# Side-chain swaps in a minibinder against a MarR family regulator

A proline, set in a helix between a histidine and a glutamine, marks this largely helical site on a MarR family DNA-binding transcriptional regulator from Fructobacillus. The starting design was a 76-residue minibinder that lay against it mainly through helices 2 and 4.

Target: MASNEELQAFQNSTSQTFFALYTDWFRQMKSQLRRIGLTHPQVQVLAALQELNLKEDEVTQVMVAKKADIDPMTASAIITKLARADYLDRFPGKKKARTKALRINANGQAHLDEALAILSDFEKDYWKDQNPNRQALIEAAKKSL

Starting binder: SLKEKIKKMKEFMRELIKNYSYPPHEKLIFEDVIKDKDEDLKESLEDVVKVIIYMGRIASEEAEKEALEFLKEVLQ

Predicted structure:
Amino acid sequence: MASNEELQAFQNSTSQTFFALYTDWFRQMKSQLRRIGLTHPQVQVLAALQELNLKEDEVTQVMVAKKADIDPMTASAIITKLARADYLDRFPGKKKARTKALRINANGQAHLDEALAILSDFEKDYWKDQNPNRQALIEAAKKSL
Amino acid sequence: SLKEKIKKMKEFMRELIKNYSYPPHEKLIFEDVIKDKDEDLKESLEDVVKVIIYMGRIASEEAEKEALEFLKEVLQ
Repeated sequence: MASNEELQAFQNSTSQTFFALYTDWFRQMKSQLRRIGLTHPQVQVLAALQELNLKEDEVTQVMVAKKADIDPMTASAIITKLARADYLDRFPGKKKARTKALRINANGQAHLDEALAILSDFEKDYWKDQNPNRQALIEAAKKSL
Repeated sequence: SLKEKIKKMKEFMRELIKNYSYPPHEKLIFEDVIKDKDEDLKESLEDVVKVIIYMGRIASEEAEKEALEFLKEVLQ
């Protein structure tokens, strides 16, 4: 049976503190993005797609998954959802058979721009000038590998 | 039918979410798949199959085996 001391050591551990911060951060970010009907993974995919569409002649699902650092199986489902919501268009690929080319459309661009503005404000409120201890943490994290 | 298979697979996804611990950002993806209207049944089937495999894989070896056996039976 775990002692009260063991339970307090667990609850106060660095790992539990990290988990609490991650959970709090994610919950607040999710709440902010809900105002425009997007999730954080959807924003990651749209942002990756827009960046790739500016640089590459043809953008595939694999390229988007890699750029967004999202598992290809879940990236496929996210892309399908965004296409059905009319935020991106899908075309038959020209360079490789059996591939689909992806392009963010005007509606997707507008929603991405709004999402990025929301996240910019959230960045300031959560990490930077409003929370000095969190600001110090993120500055240290940027310097670590 | 394809529709009935997708419905059974989404019920299985809900059971995985209930029985295993998933990071919040992954859970949002899974819930979006469950809530999808499945306007293209073949495309939805492909996506749901992929997501179930992934859900099992990141949960545990037992969950992965469970997911693969479930998919074998439902897709027969």

All structures and binding outcomes here were predicted by computer, and none was measured. Each step made one or two swaps in the binder's parent sequence, meaning the best design up to that point, and was judged against it.

## Step 1: E26P/E43D

Binder E26, in helix 2, only grazed target T74, while E43, in helix 3, rested on target T80 and formed salt bridges with R84 and R90. Carrying E26P/E43D, the binder was predicted to be severely impaired in binding, and the parent stayed.

No reliable pose emerged. Proline may have distorted the helix, and aspartate has less reach than glutamate, but the effects could not be separated.

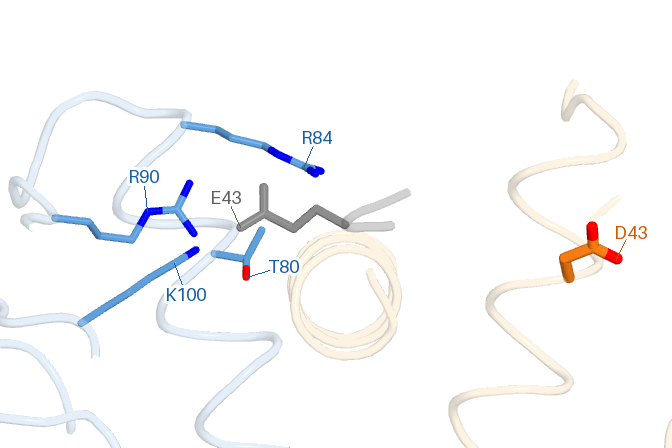
E43D laid onto the parent's pose near target T80, R84 and R90, with the old side chain gray, the new one orange and target residues blue. Each close-up shows one of several predicted models, with close polar atoms joined by dashes; the text goes by what most predictions agree on, which may be fewer bonds.

## Step 2: H25F

Binder H25, in helix 2, hydrogen-bonded to target Y22 and leaned on F26. For the H25F variant, predicted affinity improved greatly, and it became the parent sequence.

The phenylalanine settled against a different set of target residues, H40, P41, Q44 and I70, and binder L28 gained contact with target P41. Burying a nonpolar ring there was probably worth more than the lost hydrogen bond.

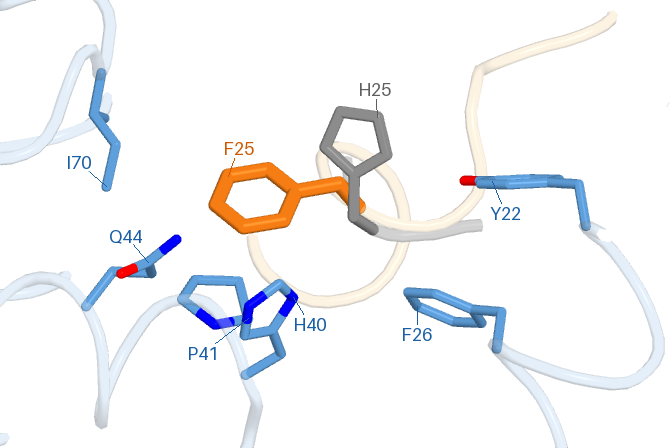
H25F among target Y22, F26, H40, P41, Q44 and I70.

## Step 3: D32Q/E43Q

Binder D32, in helix 2, hydrogen-bonded to target Q42, and E43 lay on target T80, paired with R84 and R90. In silico, D32Q/E43Q sharply lowered affinity, so the pair was dropped.

The complex could not be modelled with confidence. Both swaps removed negative charge near a basic stretch of the target, a plausible cost, though neither was tested alone.

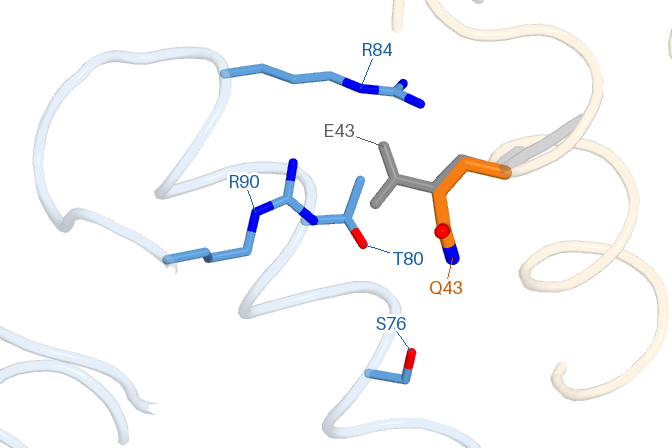
E43Q laid onto the parent's pose near target S76, T80, R84 and R90.

## Step 4: P24A/E39R

Binder P24, in helix 2, sat against target Y22 and F26, while E39, in helix 3, brushed target R84. Introducing P24A/E39R lowered predicted binding substantially, and the parent was retained.

Alanine kept target F26 but lost Y22. Binder R39 still only brushed target R84, and binder D32 picked up target K81. Reduced aromatic packing or the new positive charge could have been responsible.

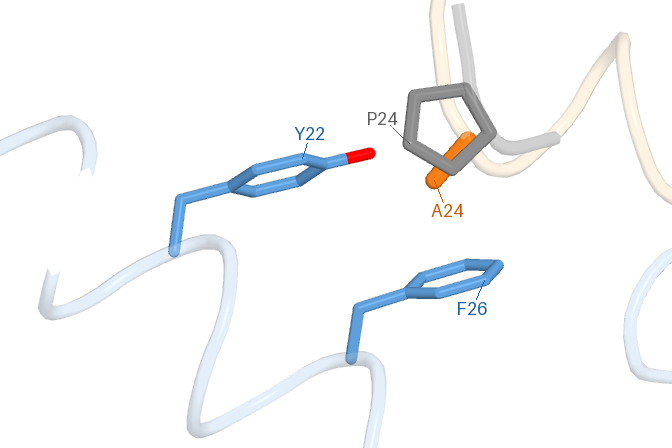
P24A beside target Y22 and F26.

## Step 5: D32E/D47Q

Binder D32 hydrogen-bonded to target Q42. D47, in helix 4, hydrogen-bonded to target S76 and T80 and nestled against S76 and A77. When D32E/D47Q was applied, computed binding went far down, and the variant was discarded.

The hydrogen bonds survived, and binder E43 even added one to target T80, although Q47 no longer packed against target S76. These contacts hardly explained so large a drop; the longer side chains may have fitted less comfortably.

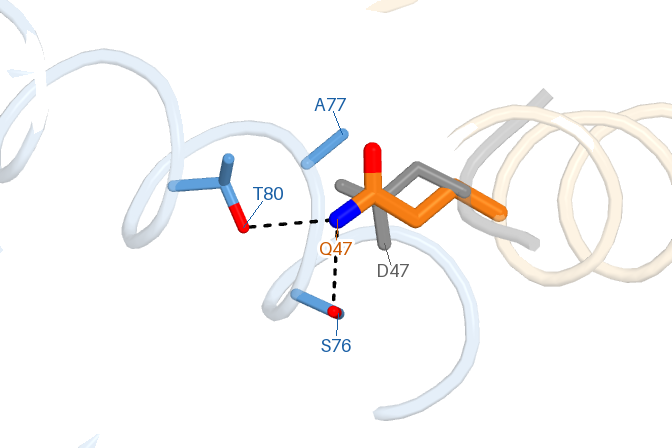
D47Q beside target S76, A77 and T80.

## Step 6: F25L

Binder F25 lay among target H40, P41, Q44 and I70. Carrying F25L, the binder was predicted to bind much more weakly, so phenylalanine stayed.

Leucine left that patch for target F26, and binder L28 lost target P41. Since histidine had also missed the patch, neither hydrophobicity nor a ring alone seemed enough: the fit apparently needed a large, flat, nonpolar side chain.

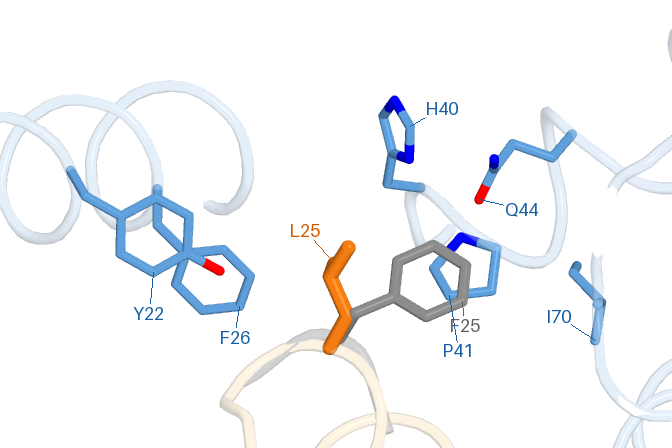
F25L with target Y22, F26, H40, P41, Q44 and I70.

## Step 7: L28M/F30H

In helix 2, binder L28 touched target F26, K30 and P41, whereas binder F30 scarcely reached target T74. For the L28M/F30H variant, modelled affinity declined steeply, leaving the parent in place.

Methionine kept leucine's partners and added target T39, and binder D32 gained a backbone hydrogen bond with target K81. H30 made no lasting contact. The interface offered little explanation, so perhaps the phenylalanine had supported the binder's own fold.

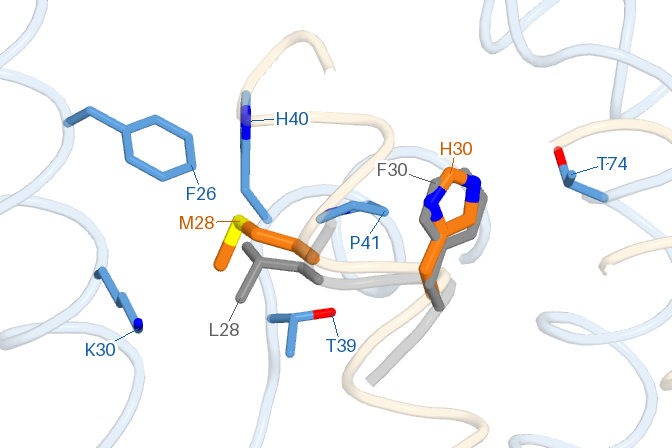
L28M/F30H near target F26, K30, T39, P41 and T74.

## Step 8: P24I/Y54K

Binder P24 touched target Y22 and F26, and Y54, in helix 4, covered target D71 and T74. In silico, P24I/Y54K cut affinity heavily and was not kept.

No trustworthy pose was found. Lysine might in principle pair with target D71, but it lacks tyrosine's broad face, and isoleucine may have fitted poorly in proline's place.

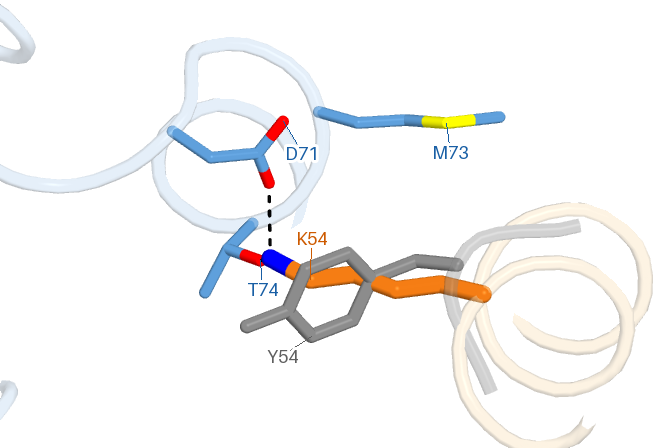
Y54K near target D71, M73 and T74.

## Step 9: D36L/V51A

Binder D36, in a loop, formed a salt bridge with target R84, and V51, in helix 4, touched target T74. Introducing D36L/V51A greatly weakened predicted binding, and the parent stood.

Leucine traded the salt bridge for packing on target T80 and K81, while alanine lost steady contact. Binder L28, D32 and K37 gained contacts with target T39, K81 and R84, respectively, but these apparently could not offset the lost charge, the lost bulk, or both.

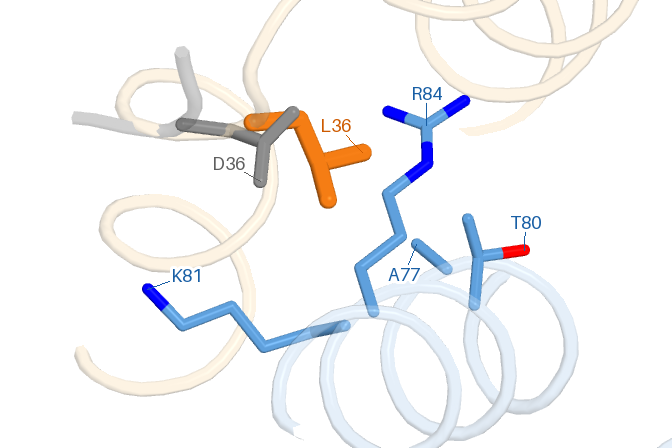
D36L near target A77, T80, K81 and R84.

## Step 10: L28Q/E43K

Binder L28 rested on target F26, K30 and P41, and E43 engaged target T80, R84 and R90. With L28Q/E43K applied, computed binding went down, so neither swap was adopted.

Glutamine preserved leucine's contacts. Lysine kept target T80 and hydrogen-bonded to S76, but lost the salt bridges and brought positive charge close to target R90. That made the charge reversal the likelier cause.

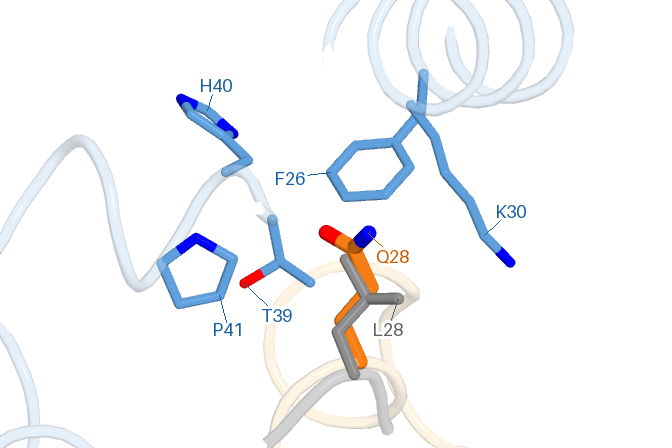
L28Q beside target F26, K30, T39, H40 and P41.

## Step 11: I29V

Binder I29, in helix 2, fitted between target P41, T74 and I78. Carrying I29V, the binder was strongly impaired in predicted binding, and isoleucine was retained.

Valine touched the same residues, yet binder D47 lost its packing on target A77, and binder Y54 its packing on T74. Removing a single carbon seemed to have altered how helix 4 was seated, suggesting a tight size requirement.

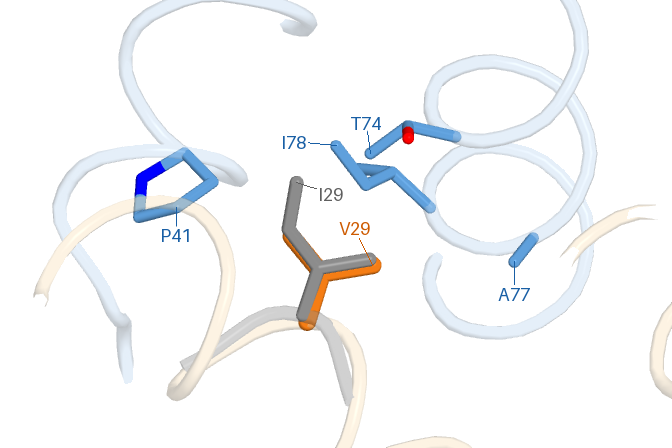
I29V among target P41, T74, A77 and I78.

## Step 12: D36Y/E43D

Binder D36 and E43 both paired with target R84, and E43 also reached target T80 and R90. For the D36Y/E43D variant, predicted affinity declined, and the parent carried on.

Tyrosine lay on target K81 and hydrogen-bonded to the backbone of A77, while the shorter D43 held only target R84. Weaker charge pairing along this edge may have outweighed the new contacts.

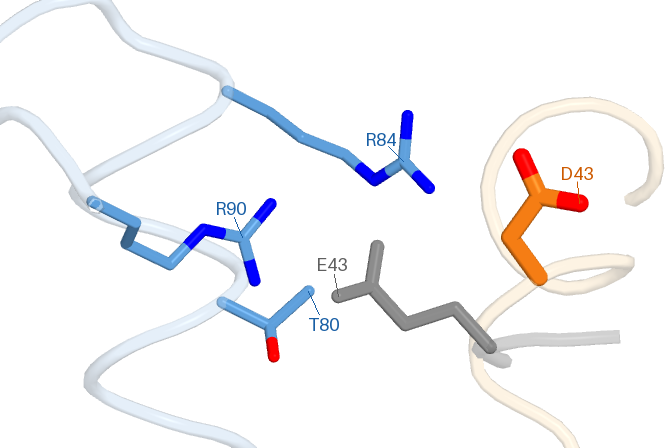
E43D near target T80, R84 and R90.

## Step 13: I29H

Binder I29 occupied the space bounded by target P41, T74 and I78. In silico, I29H reduced affinity drastically and was set aside.

The variant had no dependable pose. A flat, polar ring probably suited this mostly nonpolar recess poorly, consistent with the sensitivity to shape seen with valine.

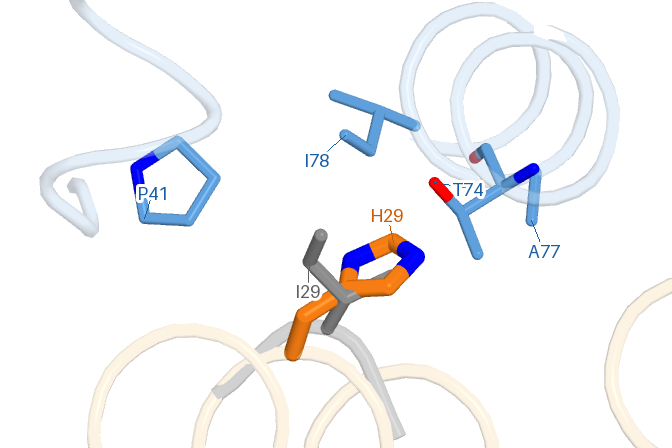
I29H laid onto the parent's pose among target P41, T74, A77 and I78.

## Step 14: F30M/D47A

Binder F30 skimmed target T74, while D47 hydrogen-bonded to target S76 and T80 and touched A77. Introducing F30M/D47A brought a large fall in predicted binding, and the parent was unchanged.

The binder could not be placed confidently. Alanine's side chain cannot accept hydrogen bonds from those hydroxyls, though losing the phenylalanine may also have mattered.

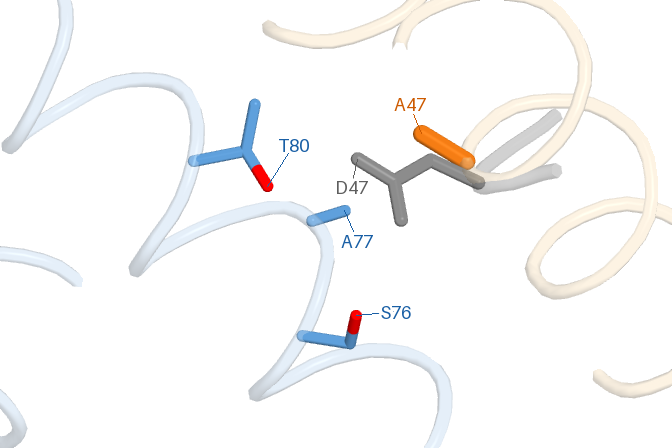
D47A beside target S76, A77 and T80.

## Step 15: I29K/D38G

Binder I29 packed against target P41, T74 and I78, and D38, in helix 3, had only a glancing contact with target R84. When I29K/D38G was applied, computed binding dropped sharply, and both swaps were rejected.

No convincing pose resulted. Burying a charge in isoleucine's place would be costly, and glycine may also have loosened helix 3.

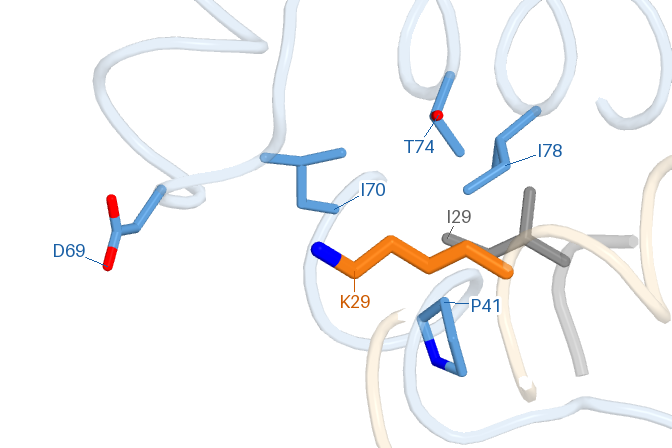
I29K near target P41, D69, I70, T74 and I78.

## Step 16: K42E/R57Q

Binder K42, in helix 3, had no persistent target contact, while R57, in helix 4, formed a salt bridge with target D71. Carrying K42E/R57Q, the binder was improved in predicted binding and became the parent sequence.

Neither new residue held on to the target, but the acidic edge rearranged. Binder D32 and D36 packed against target K81, D36 moved its salt bridge from target R84 to K81, and binder E43 let go of target T80 and R90. The gain was presumably indirect, perhaps from a more negative binder facing a basic surface.

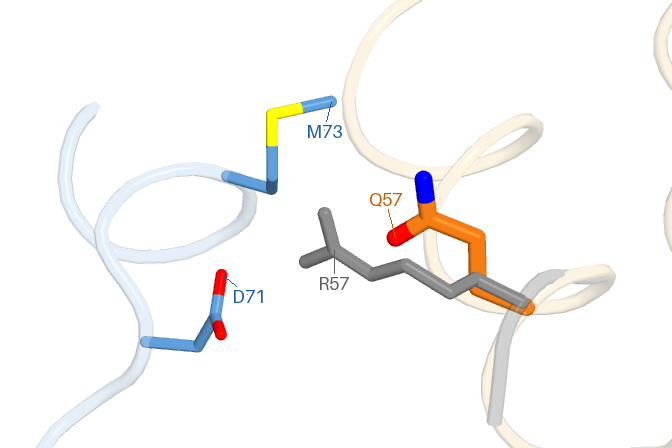
R57Q near target D71 and M73.

## Step 17: L28E/Q57R

Binder L28 touched target F26, K30 and P41, while Q57 made no regular contact. For the L28E/Q57R variant, predicted affinity improved, and it took over as the parent sequence.

Glutamate gave up target F26, kept K30 and P41, added T39 and hydrogen-bonded to the backbone of H40. The restored arginine only grazed target M73, without regaining its salt bridge. The new hydrogen bond was thus the likelier contributor, although L28E was never tested alone.

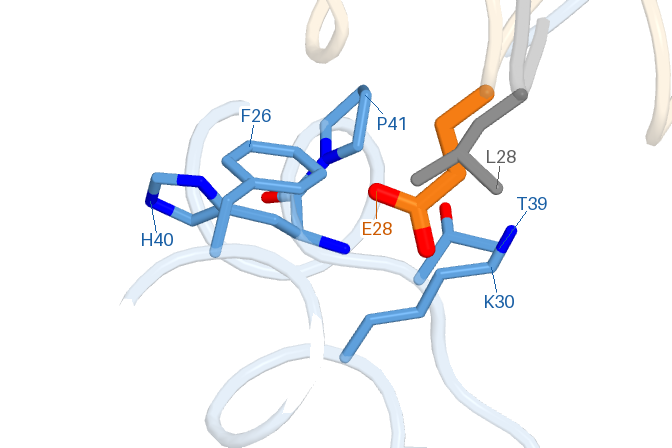
L28E among target F26, K30, T39, H40 and P41.

## Step 18: E28H/D47Q

Binder E28 touched target K30, T39 and P41 and bonded to the H40 backbone, while D47 engaged target S76, A77 and T80. In silico, E28H/D47Q lowered affinity by a wide margin, and the parent remained.

The pose was too uncertain to interpret. Both positions lost a carboxylate, and D47Q had also been part of the large decline in step 5, but either swap could have been responsible.

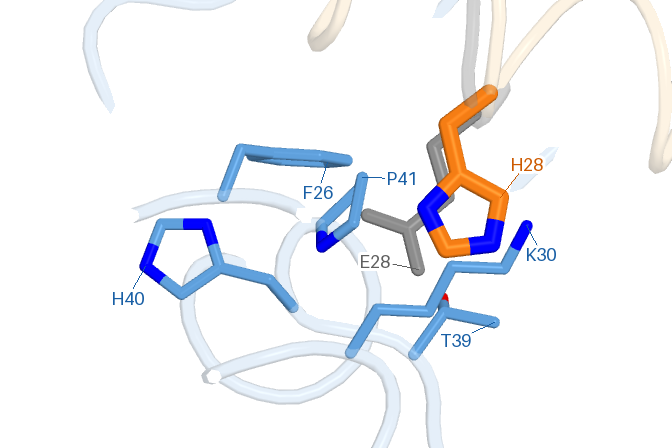
E28H near target F26, K30, T39, H40 and P41.

## What this target wants from a binder

The best design came from step 17 and differed from the start by H25F/L28E/K42E, with position 57 back to arginine. It had a confidently modelled interface and was predicted to bind far better than the starting design.

Final binder: SLKEKIKKMKEFMRELIKNYSYPPFEKEIFEDVIKDKDEDLEESLEDVVKVIIYMGRIASEEAEKEALEFLKEVLQ

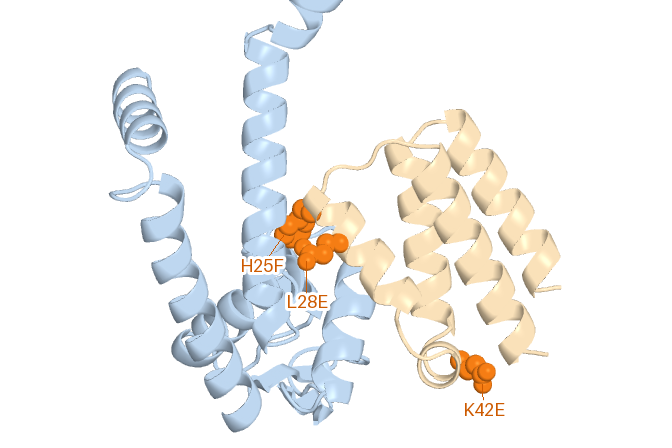
The final complex, with the target pale blue, the binder pale orange and side chains that differ from the start as orange spheres.

The predictions favored a closely fitted nonpolar center on helix 2: phenylalanine at binder position 25 against target H40, P41, Q44 and I70, and isoleucine at 29 against target P41, T74 and I78. Single swaps supported both choices. Histidine or leucine at 25, and valine or histidine at 29, fared far worse.

The remaining preferences rested on paired swaps and modelled contacts, so they were less certain. Around the center, the predictions favored acids: binder E28 at the target H40 backbone, D32 at target Q42 and K81, D36 at target K81, and the short D47 at target S76 and T80. Binder D40 met target R84, and E42 may have helped from a distance. Packing was completed by binder P24 on target Y22 and F26, and by binder K50, V51, I53 and Y54 over target D71, M73 and T74.

The predictions argued against shrinking the central side chains or making them polar, and against removing acids or adding positive charge opposite target K81, R84 and R90. They also suggested caution with proline or glycine substitutions in helices and with replacing binder F30, despite its slight contact with the target.